# Substitutions in a helical minibinder against a phage XkdN-like protein

The starting design is an 83-residue, three-helix minibinder that lays its third helix across the target, a phage XkdN-like protein from an unclassified Veillonella. Every structure and effect described here comes from computed predictions, not measurements.

Target: MAKVTLEQLLEKKLADGFKSVDVPVESLGGEITIVKQPLTTVIRLLDDSGADVTMSERMAQMAELIYTCVPLFKNKELQAKYECAEPYDVVFKVLDDNLGDIETIANAIFGLYGMDDGELLKK

Starting binder: SNMSPEERERRVRRMNRQLDRVFNRFERGEIEDIRDAFEEIKRIIRESGVLGSEDDARSLIKLAALPLILAAIQRARRAARNQ

Predicted starting complex, target first:
């Protein structure tokens, strides 16, 4: 395996691009667009207070991640329709707590960062 | 099952505490391998006694994989800050 050279890095195009994917969502009967956010934005969603976190709080982190990456869920009229206390509450409310669709969306988001749950579930 | 509602609630609370502990220990690095953490999560869910079928247990296990991945991200974040 050859080492990466400085010349290769200098010639690499610096992407400031939108990377997005359209994901079919069964409960909605169509596709939604997921937009890759800067990794630092994603990491900031993961509170690191040092305190133990409950399962409920971990699920809220996932809803916030989905909210951050799905432009449709940022619509204020939609959030008002579902009477959301926090903007990211819209995620579970719109998806009607459909765990399969939630998993599909979250896994697609993780895939944009080169991570998904497929290898973990097989092992 | 012939379990009372009060006994079921107690078992659910115990299962949730056990899961919380595994996720937090993994996030803190006390469980090094994510696969070991996931096997413990599967064991806790299957041994909880509150799920009516293997299909119910499988569904909850699949759901639990997602927050485990989030915990792995947090762990990597902490490691990066210590570099």
């Amino acid at each position: 395996m050859a080492k990466v050279t400085l010349e290769q890095l200098l010639e690499k195009k610096l992407a400031d691009g939108f990377k997005s994917v359209d994901v079919p969502v069964e409960s909605l009967g169509g596709e939604i667009t997921i937009v890759k956010q800067p990794l630092t934005t994603v990491i900031r969603l993961l509170d690191d207070s040092g305190a133990d976190v409950t399962m409920s709080e971990r699920m809220a982190q996932m809803a916030e991640l989905i909210y951050t990456c799905v432009p449709l869920f940022k619509n204020k009229e939609l959030q008002a329709k579902y009477e959301c206390a926090e903007p990211y509450d819209v995620v579970f409310k719109v998806l009607d707590d459909n765990l399969g669709d939630i998993e599909t969306i979250a896994n697609a988001i993780f895939g944009l960062y080169g991570m998904d749950d497929g290898e973990l579930l097989k092992k | 099952s012939n379990m009372s509602p009060e006994e079921r609630e107690r078992r659910v609370r115990r299962m949730n505490r056990q899961l919380d502990r595994v996720f937090n220990r993994f996030e803190r690095g006390e469980i090094e391998d994510i696969r070991d953490a996931f096997e413990e999560i599967k064991r806790i869910i299957r041994e909880s006694g509150v799920l009516g079928s293997e299909d119910d247990a499988r569904s909850l296990i699949k759901l639990a994989a997602l927050p485990l991945i989030l915990a792995a991200i947090q762990r990597a974040r902490r490691a990066a800050r210590n570099q």

Helix 3 covers hydrophobic target residues, including Leu46, Met62 and Phe110, which are bordered by acidic side chains. Helix 1 follows the target from Asp52 to Arg58, while helix 2 rests against its Leu120 and Leu121. Each trial alters the working design, the best binder so far.

## Trial 1: Phe23 to Tyr

The Tyr23 variant is predicted to bind less tightly than the working design. Phe23, in helix 1, lies against target Met55 and Arg58. Tyrosine adds only a hydroxyl, but the variant cannot be placed reliably, leaving the cause unclear.

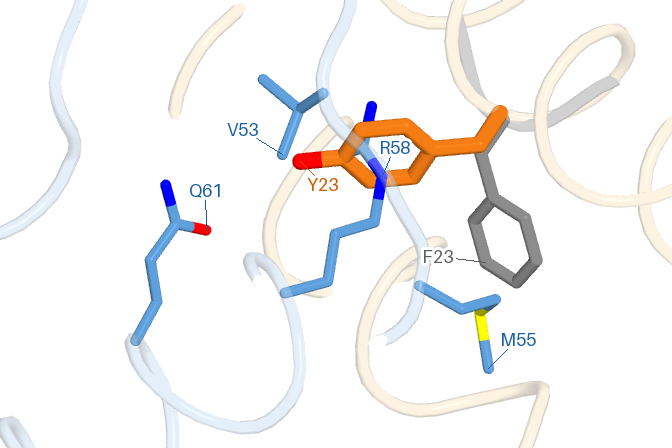
Phe23 to Tyr, laid onto the earlier pose, with the old side chain gray, the new one orange, and target residues including Met55 and Arg58 blue. Only one of the repeated predictions is pictured each time, with dashes for its possible hydrogen bonds; the description keeps to bonds found in a majority of the models.

## Trial 2: Asn24 to Gln

For predicted binding, Asn24 to Gln is detrimental. From helix 1, Asn24 hydrogen-bonds to target Arg58 and the backbone of Val53. A longer amide may overshoot these partners, though the variant's position is uncertain.

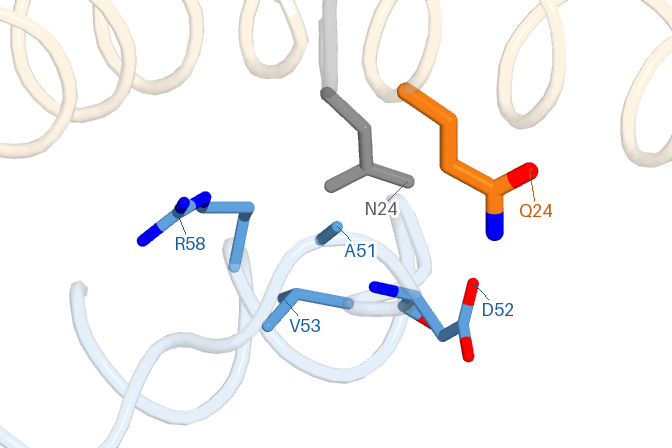
Asn24 to Gln, beside target Asp52, Val53 and Arg58.

## Trial 3: Lys42 to Asp

As modelled, the Asp42 variant looks like a worse binder. Lys42, in helix 2, only grazes target Lys123. An acid might seem a better neighbour for that lysine, but no dependable complex emerges, and the contacts do not explain the loss.

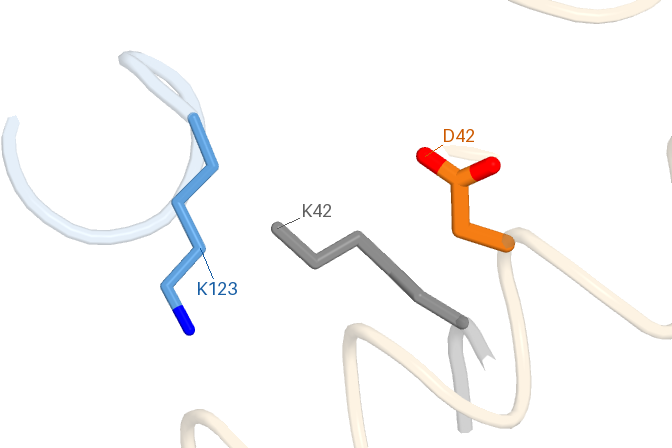
Lys42 to Asp, near target Lys123.

## Trial 4: Lys42 to Ser

With Lys42 to Ser, the binder is expected to hold the target less tightly. Its placement is again uncertain. Since neutral and acidic replacements both lose ground, the lysine may contribute something beyond its marginal contact.

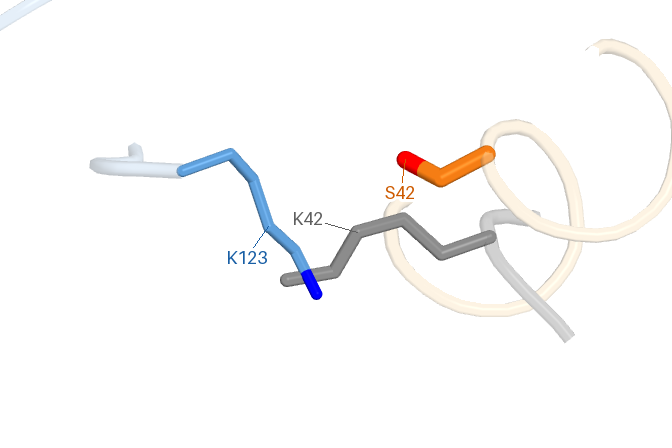
Lys42 to Ser, near target Lys123.

## Trial 5: Ile73 to Val

The Val73 variant is computed to bind less tightly, so the starting sequence remains the working design. Ile73, in helix 3, touches target Met115. Valine is one carbon smaller and may fill that space less well, but there is no reliable structure to check.

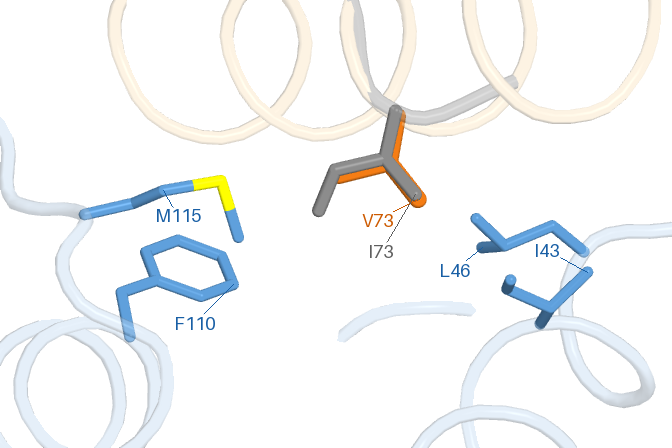
Ile73 to Val, laid onto the earlier pose among target Ile43, Leu46, Phe110 and Met115.

## Trial 6: Leu66 to Lys

For predicted binding, Leu66 to Lys is highly beneficial. This helix 3 leucine lies against target Met62, Ala106 and Phe110, but also against two acids, Glu103 and Asp117. Lysine keeps the hydrophobic contacts, reaches target Asn107 and forms salt bridges with both acids. Its long hydrocarbon stem and charged tip probably suit both parts of this mixed site.

Nearby, binder Ala65 picks up target Asp117, while binder Ile73 leaves Met115. Lys66 is carried forward.

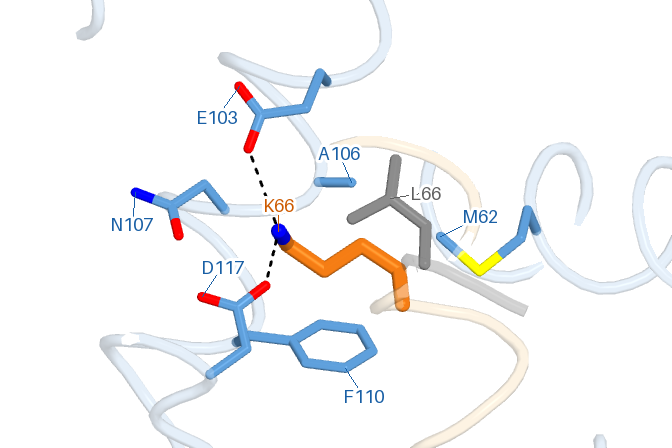
Leu66 to Lys, among target Met62, Glu103, Phe110 and Asp117.

## Trial 7: Phe23 to Met and Leu70 to Phe

This variant looks like a much worse binder in the prediction. Met23 retains target Met55 and Arg58, and Phe70, in helix 3, adds target Leu65 to Leu46 and Phe110. Farther along, binder Arg78 loses its salt bridge to target Asp48 as Arg77 gains one to Asp47. The larger ring may nudge the helix, but neither substitution can be blamed alone.

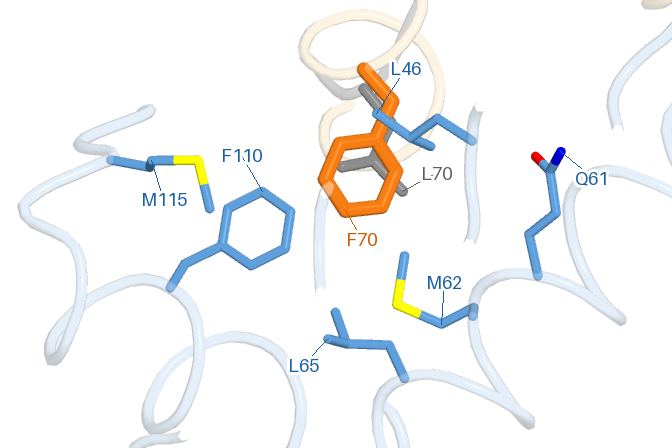
Leu70 to Phe, among target Leu46, Leu65 and Phe110.

## Trial 8: Ala71 to Trp

With Ala71 to Trp, the modelled binder appears to bind far less tightly. The alanine, in helix 3, just brushes target Arg58, and the variant finds no convincing placement. There is probably too little room for an indole.

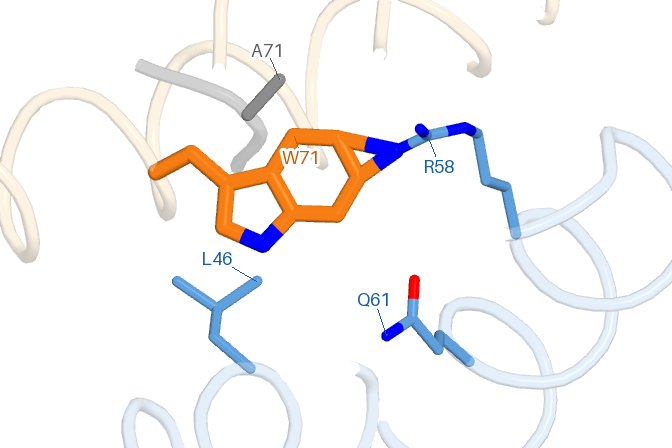
Ala71 to Trp, near target Leu46, Arg58 and Gln61.

## Trial 9: Phe38 to Gly

The Gly38 variant is predicted to bind much less tightly. Phe38 seats helix 2 against target Leu120 and Leu121, whereas glycine makes no lasting contact and may also loosen the helix. The binder's own Arg58 now approaches target Lys123, a potentially repulsive pairing.

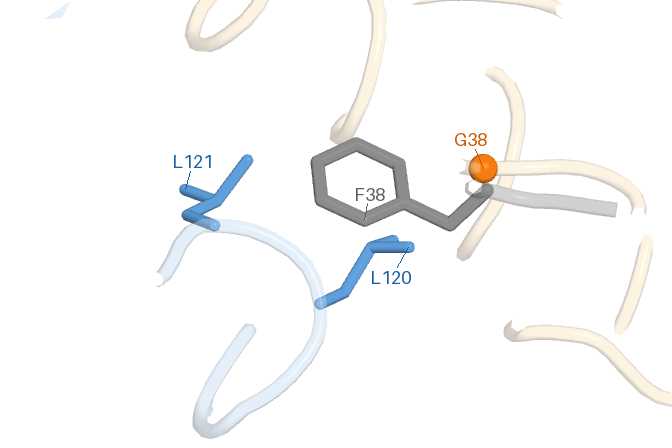
Phe38 to Gly, opposite target Leu120 and Leu121.

## Trial 10: Asp20 to Glu and Phe23 to Asn

For computed binding, this helix 1 pair is strongly detrimental. Asp20 touches target Thr54 and hydrogen-bonds to the backbone of Met55, a residue that binder Phe23 also covers. Lengthening the acid or trading the ring for a small amide could disturb this arrangement, but the variant's position is unresolved and the effects cannot be separated.

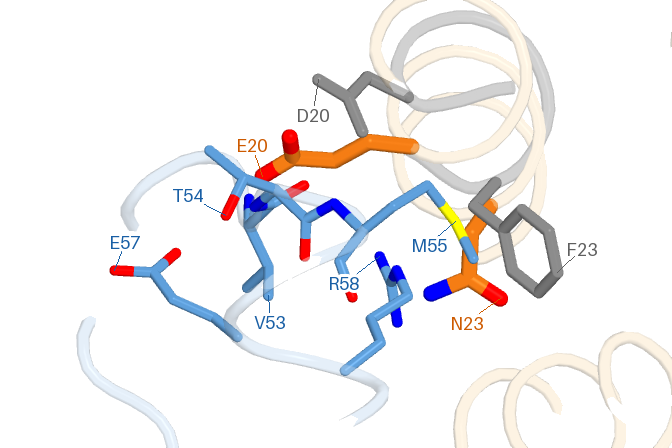
Asp20 to Glu and Phe23 to Asn, laid onto the earlier pose beside target Thr54, Met55 and Arg58.

## Trial 11: Ala57 to Val and Gln74 to Arg

As modelled, this variant looks like a better binder than the working design. Both sites are in helix 3, and position 57 makes no consistent target contact before or after. Arg74 stays against target Leu46, but gives up glutamine's hydrogen bond to that backbone and its contact with Asp48, and sits near the like-charged target Arg58.

Elsewhere, binder Ser59 meets target Leu99, Ile73 regains Met115, and Arg77 forms a salt bridge with Asp47. The gain may come from this wider adjustment, with neither substitution earning sole credit. Both are carried forward.

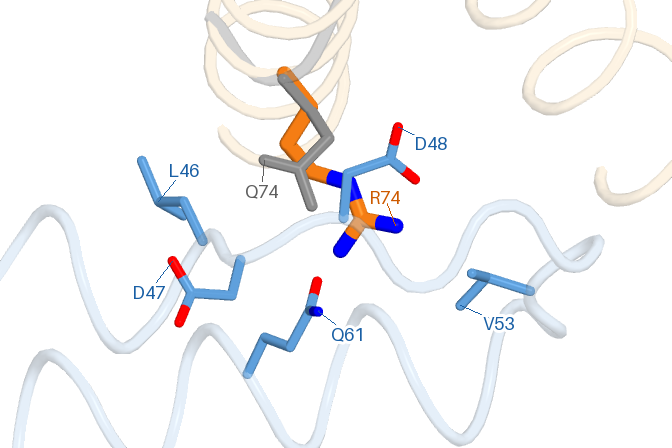
Gln74 to Arg, near target Leu46, Asp47, Asp48 and Gln61.

## Trial 12: Lys66 to Asn

With Lys66 to Asn, the binder is expected to bind less tightly. Asparagine still touches target Met62, Ala106 and Phe110, but the salt bridges to Glu103 and Asp117 disappear. This supports the idea that reach and positive charge matter here, and Lys66 stays.

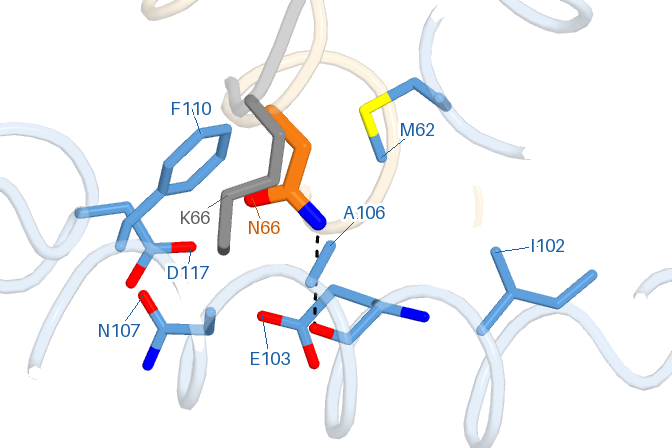
Lys66 to Asn, among target Met62, Glu103, Phe110 and Asp117.

## Trial 13: Pro67 to Leu

The Leu67 variant is predicted to bind more tightly. Proline touches target Met62, while leucine reaches Arg58 as well and restores a backbone NH within helix 3. Fuller packing and a more regular helix may both help.

Binder Lys66 gains a hydrogen bond to target Asn107 but leaves Met62. Binder Asn16 and Asp56 pick up target Met55 and Leu99, respectively, while Ile73 loses Met115. Leu67 joins the working design.

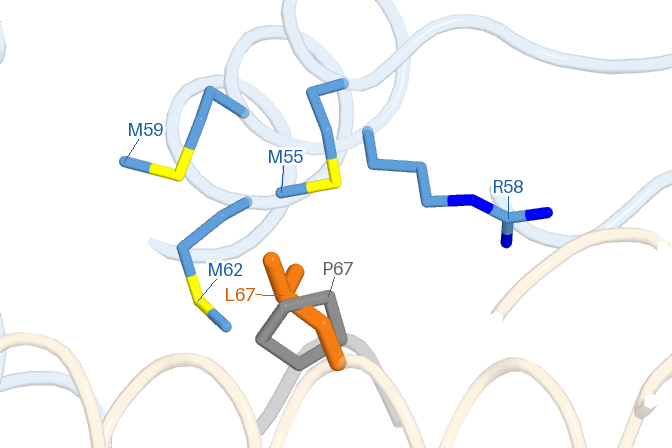
Pro67 to Leu, beside target Met55, Arg58, Met59 and Met62.

## Trial 14: Asp20 to Phe and Ser59 to Glu

For predicted binding, these substitutions are severely detrimental. A phenyl ring cannot replace aspartate's hydrogen bond to the target Met55 backbone, and glutamate puts a charge where Ser59, in helix 3, meets target Leu99. Either could hurt, though the complex is too uncertain to tell.

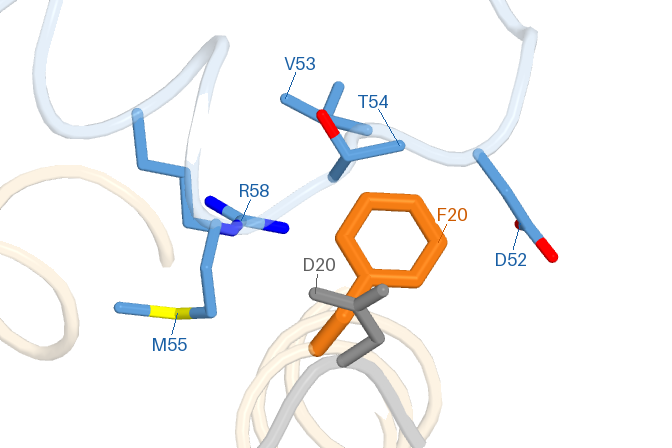
Asp20 to Phe, laid onto the earlier pose near target Thr54 and Met55.

## Trial 15: Arg35 to Phe

The Phe35 variant looks like neither a better nor a worse binder in the prediction. Arg35, in helix 2, skims target Leu120, whereas the ring settles against Glu119 and Leu120. The added contact brings no evident benefit, and Arg35 stays.

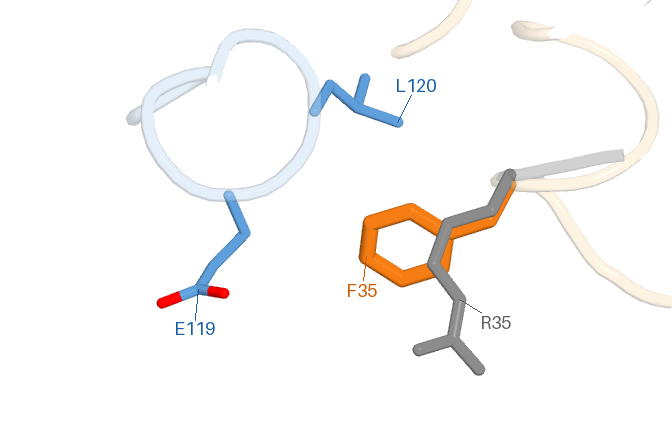
Arg35 to Phe, beside target Glu119 and Leu120.

## Trial 16: Asn16 to Gln and Lys42 to Arg

With both substitutions, the modelled binder appears to bind about as tightly as before. In helix 1, Gln16 loosens asparagine's contact with target Met55. Arg42 brushes target Leu120 and Lys123, where lysine now has no stable contact. Both changes preserve the side chain's chemistry, and neither is kept.

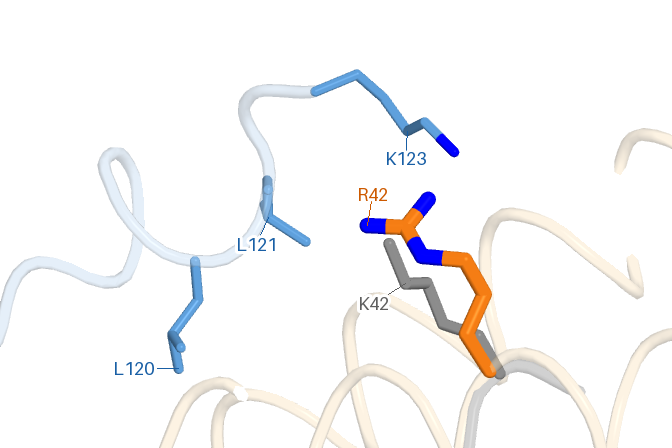
Lys42 to Arg, near target Leu120, Leu121 and Lys123.

## Trial 17: Phe23 to Tyr

The Tyr23 variant is computed to bind about as tightly as the working design and is not adopted. Either ring lies against target Met55 and Arg58. The same substitution is unfavorable in trial 1, so the intervening changes may have made the interface more tolerant.

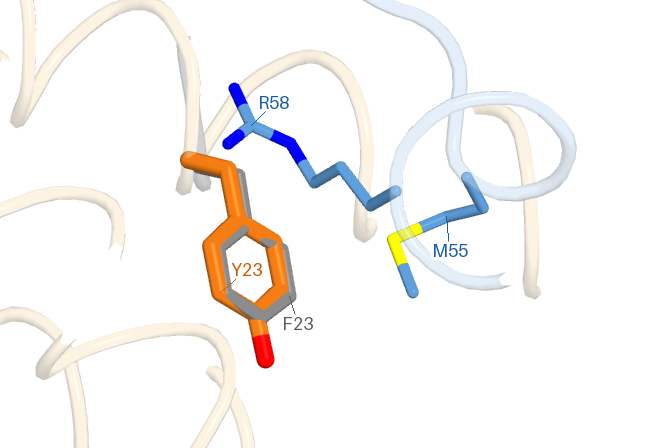
Phe23 to Tyr, against target Met55 and Arg58.

## Trial 18: Lys62 to Arg

For predicted binding, Lys62 to Arg is neutral. Both side chains reach from helix 3 to target Glu103 and Leu121, and arginine adds a salt bridge to Glu103. That acid already pairs with binder Lys66, so a second partner may add little. Lys62 stays.

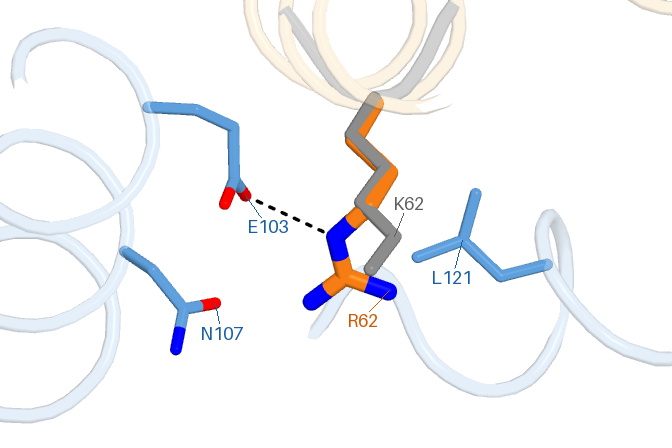
Lys62 to Arg, near target Glu103, Asn107 and Leu121.

## The final design and what the target wants

The best design carries Ala57 to Val, Leu66 to Lys, Pro67 to Leu and Gln74 to Arg. It has a confidently modelled interface and is predicted to bind far better than the start.

Final binder: SNMSPEERERRVRRMNRQLDRVFNRFERGEIEDIRDAFEEIKRIIRESGVLGSEDDVRSLIKLAAKLLILAAIRRARRAARNQ

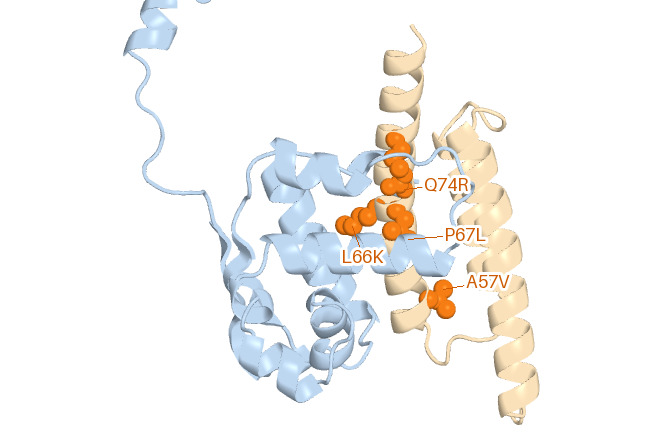
The final complex, with the target pale blue, the binder pale orange and the substituted side chains as orange spheres.

Most clearly, the predictions favor a long, positively charged side chain at binder position 66, where lysine bridges target Glu103 and Asp117. Beside it they favor leucine over proline at 67, against target Arg58 and Met62. Leu70 covers target Leu46 and Phe110, and arginines at 77, 78 and 81 engage the target's Asp47 and Asp48. Val57 and Arg74 are supported only as a pair.

On the other helices, the predictions favor a large hydrophobic residue at 38 and the short amide of Asn24. Asp20 and an aromatic ring at 23 also seem worth keeping, though that evidence comes from paired substitutions. They argue against great bulk at 71, trimming Phe38 or Ile73, and aspartate or serine at 42. Extra contacts alone, as at 35 and 62, need not improve predicted binding.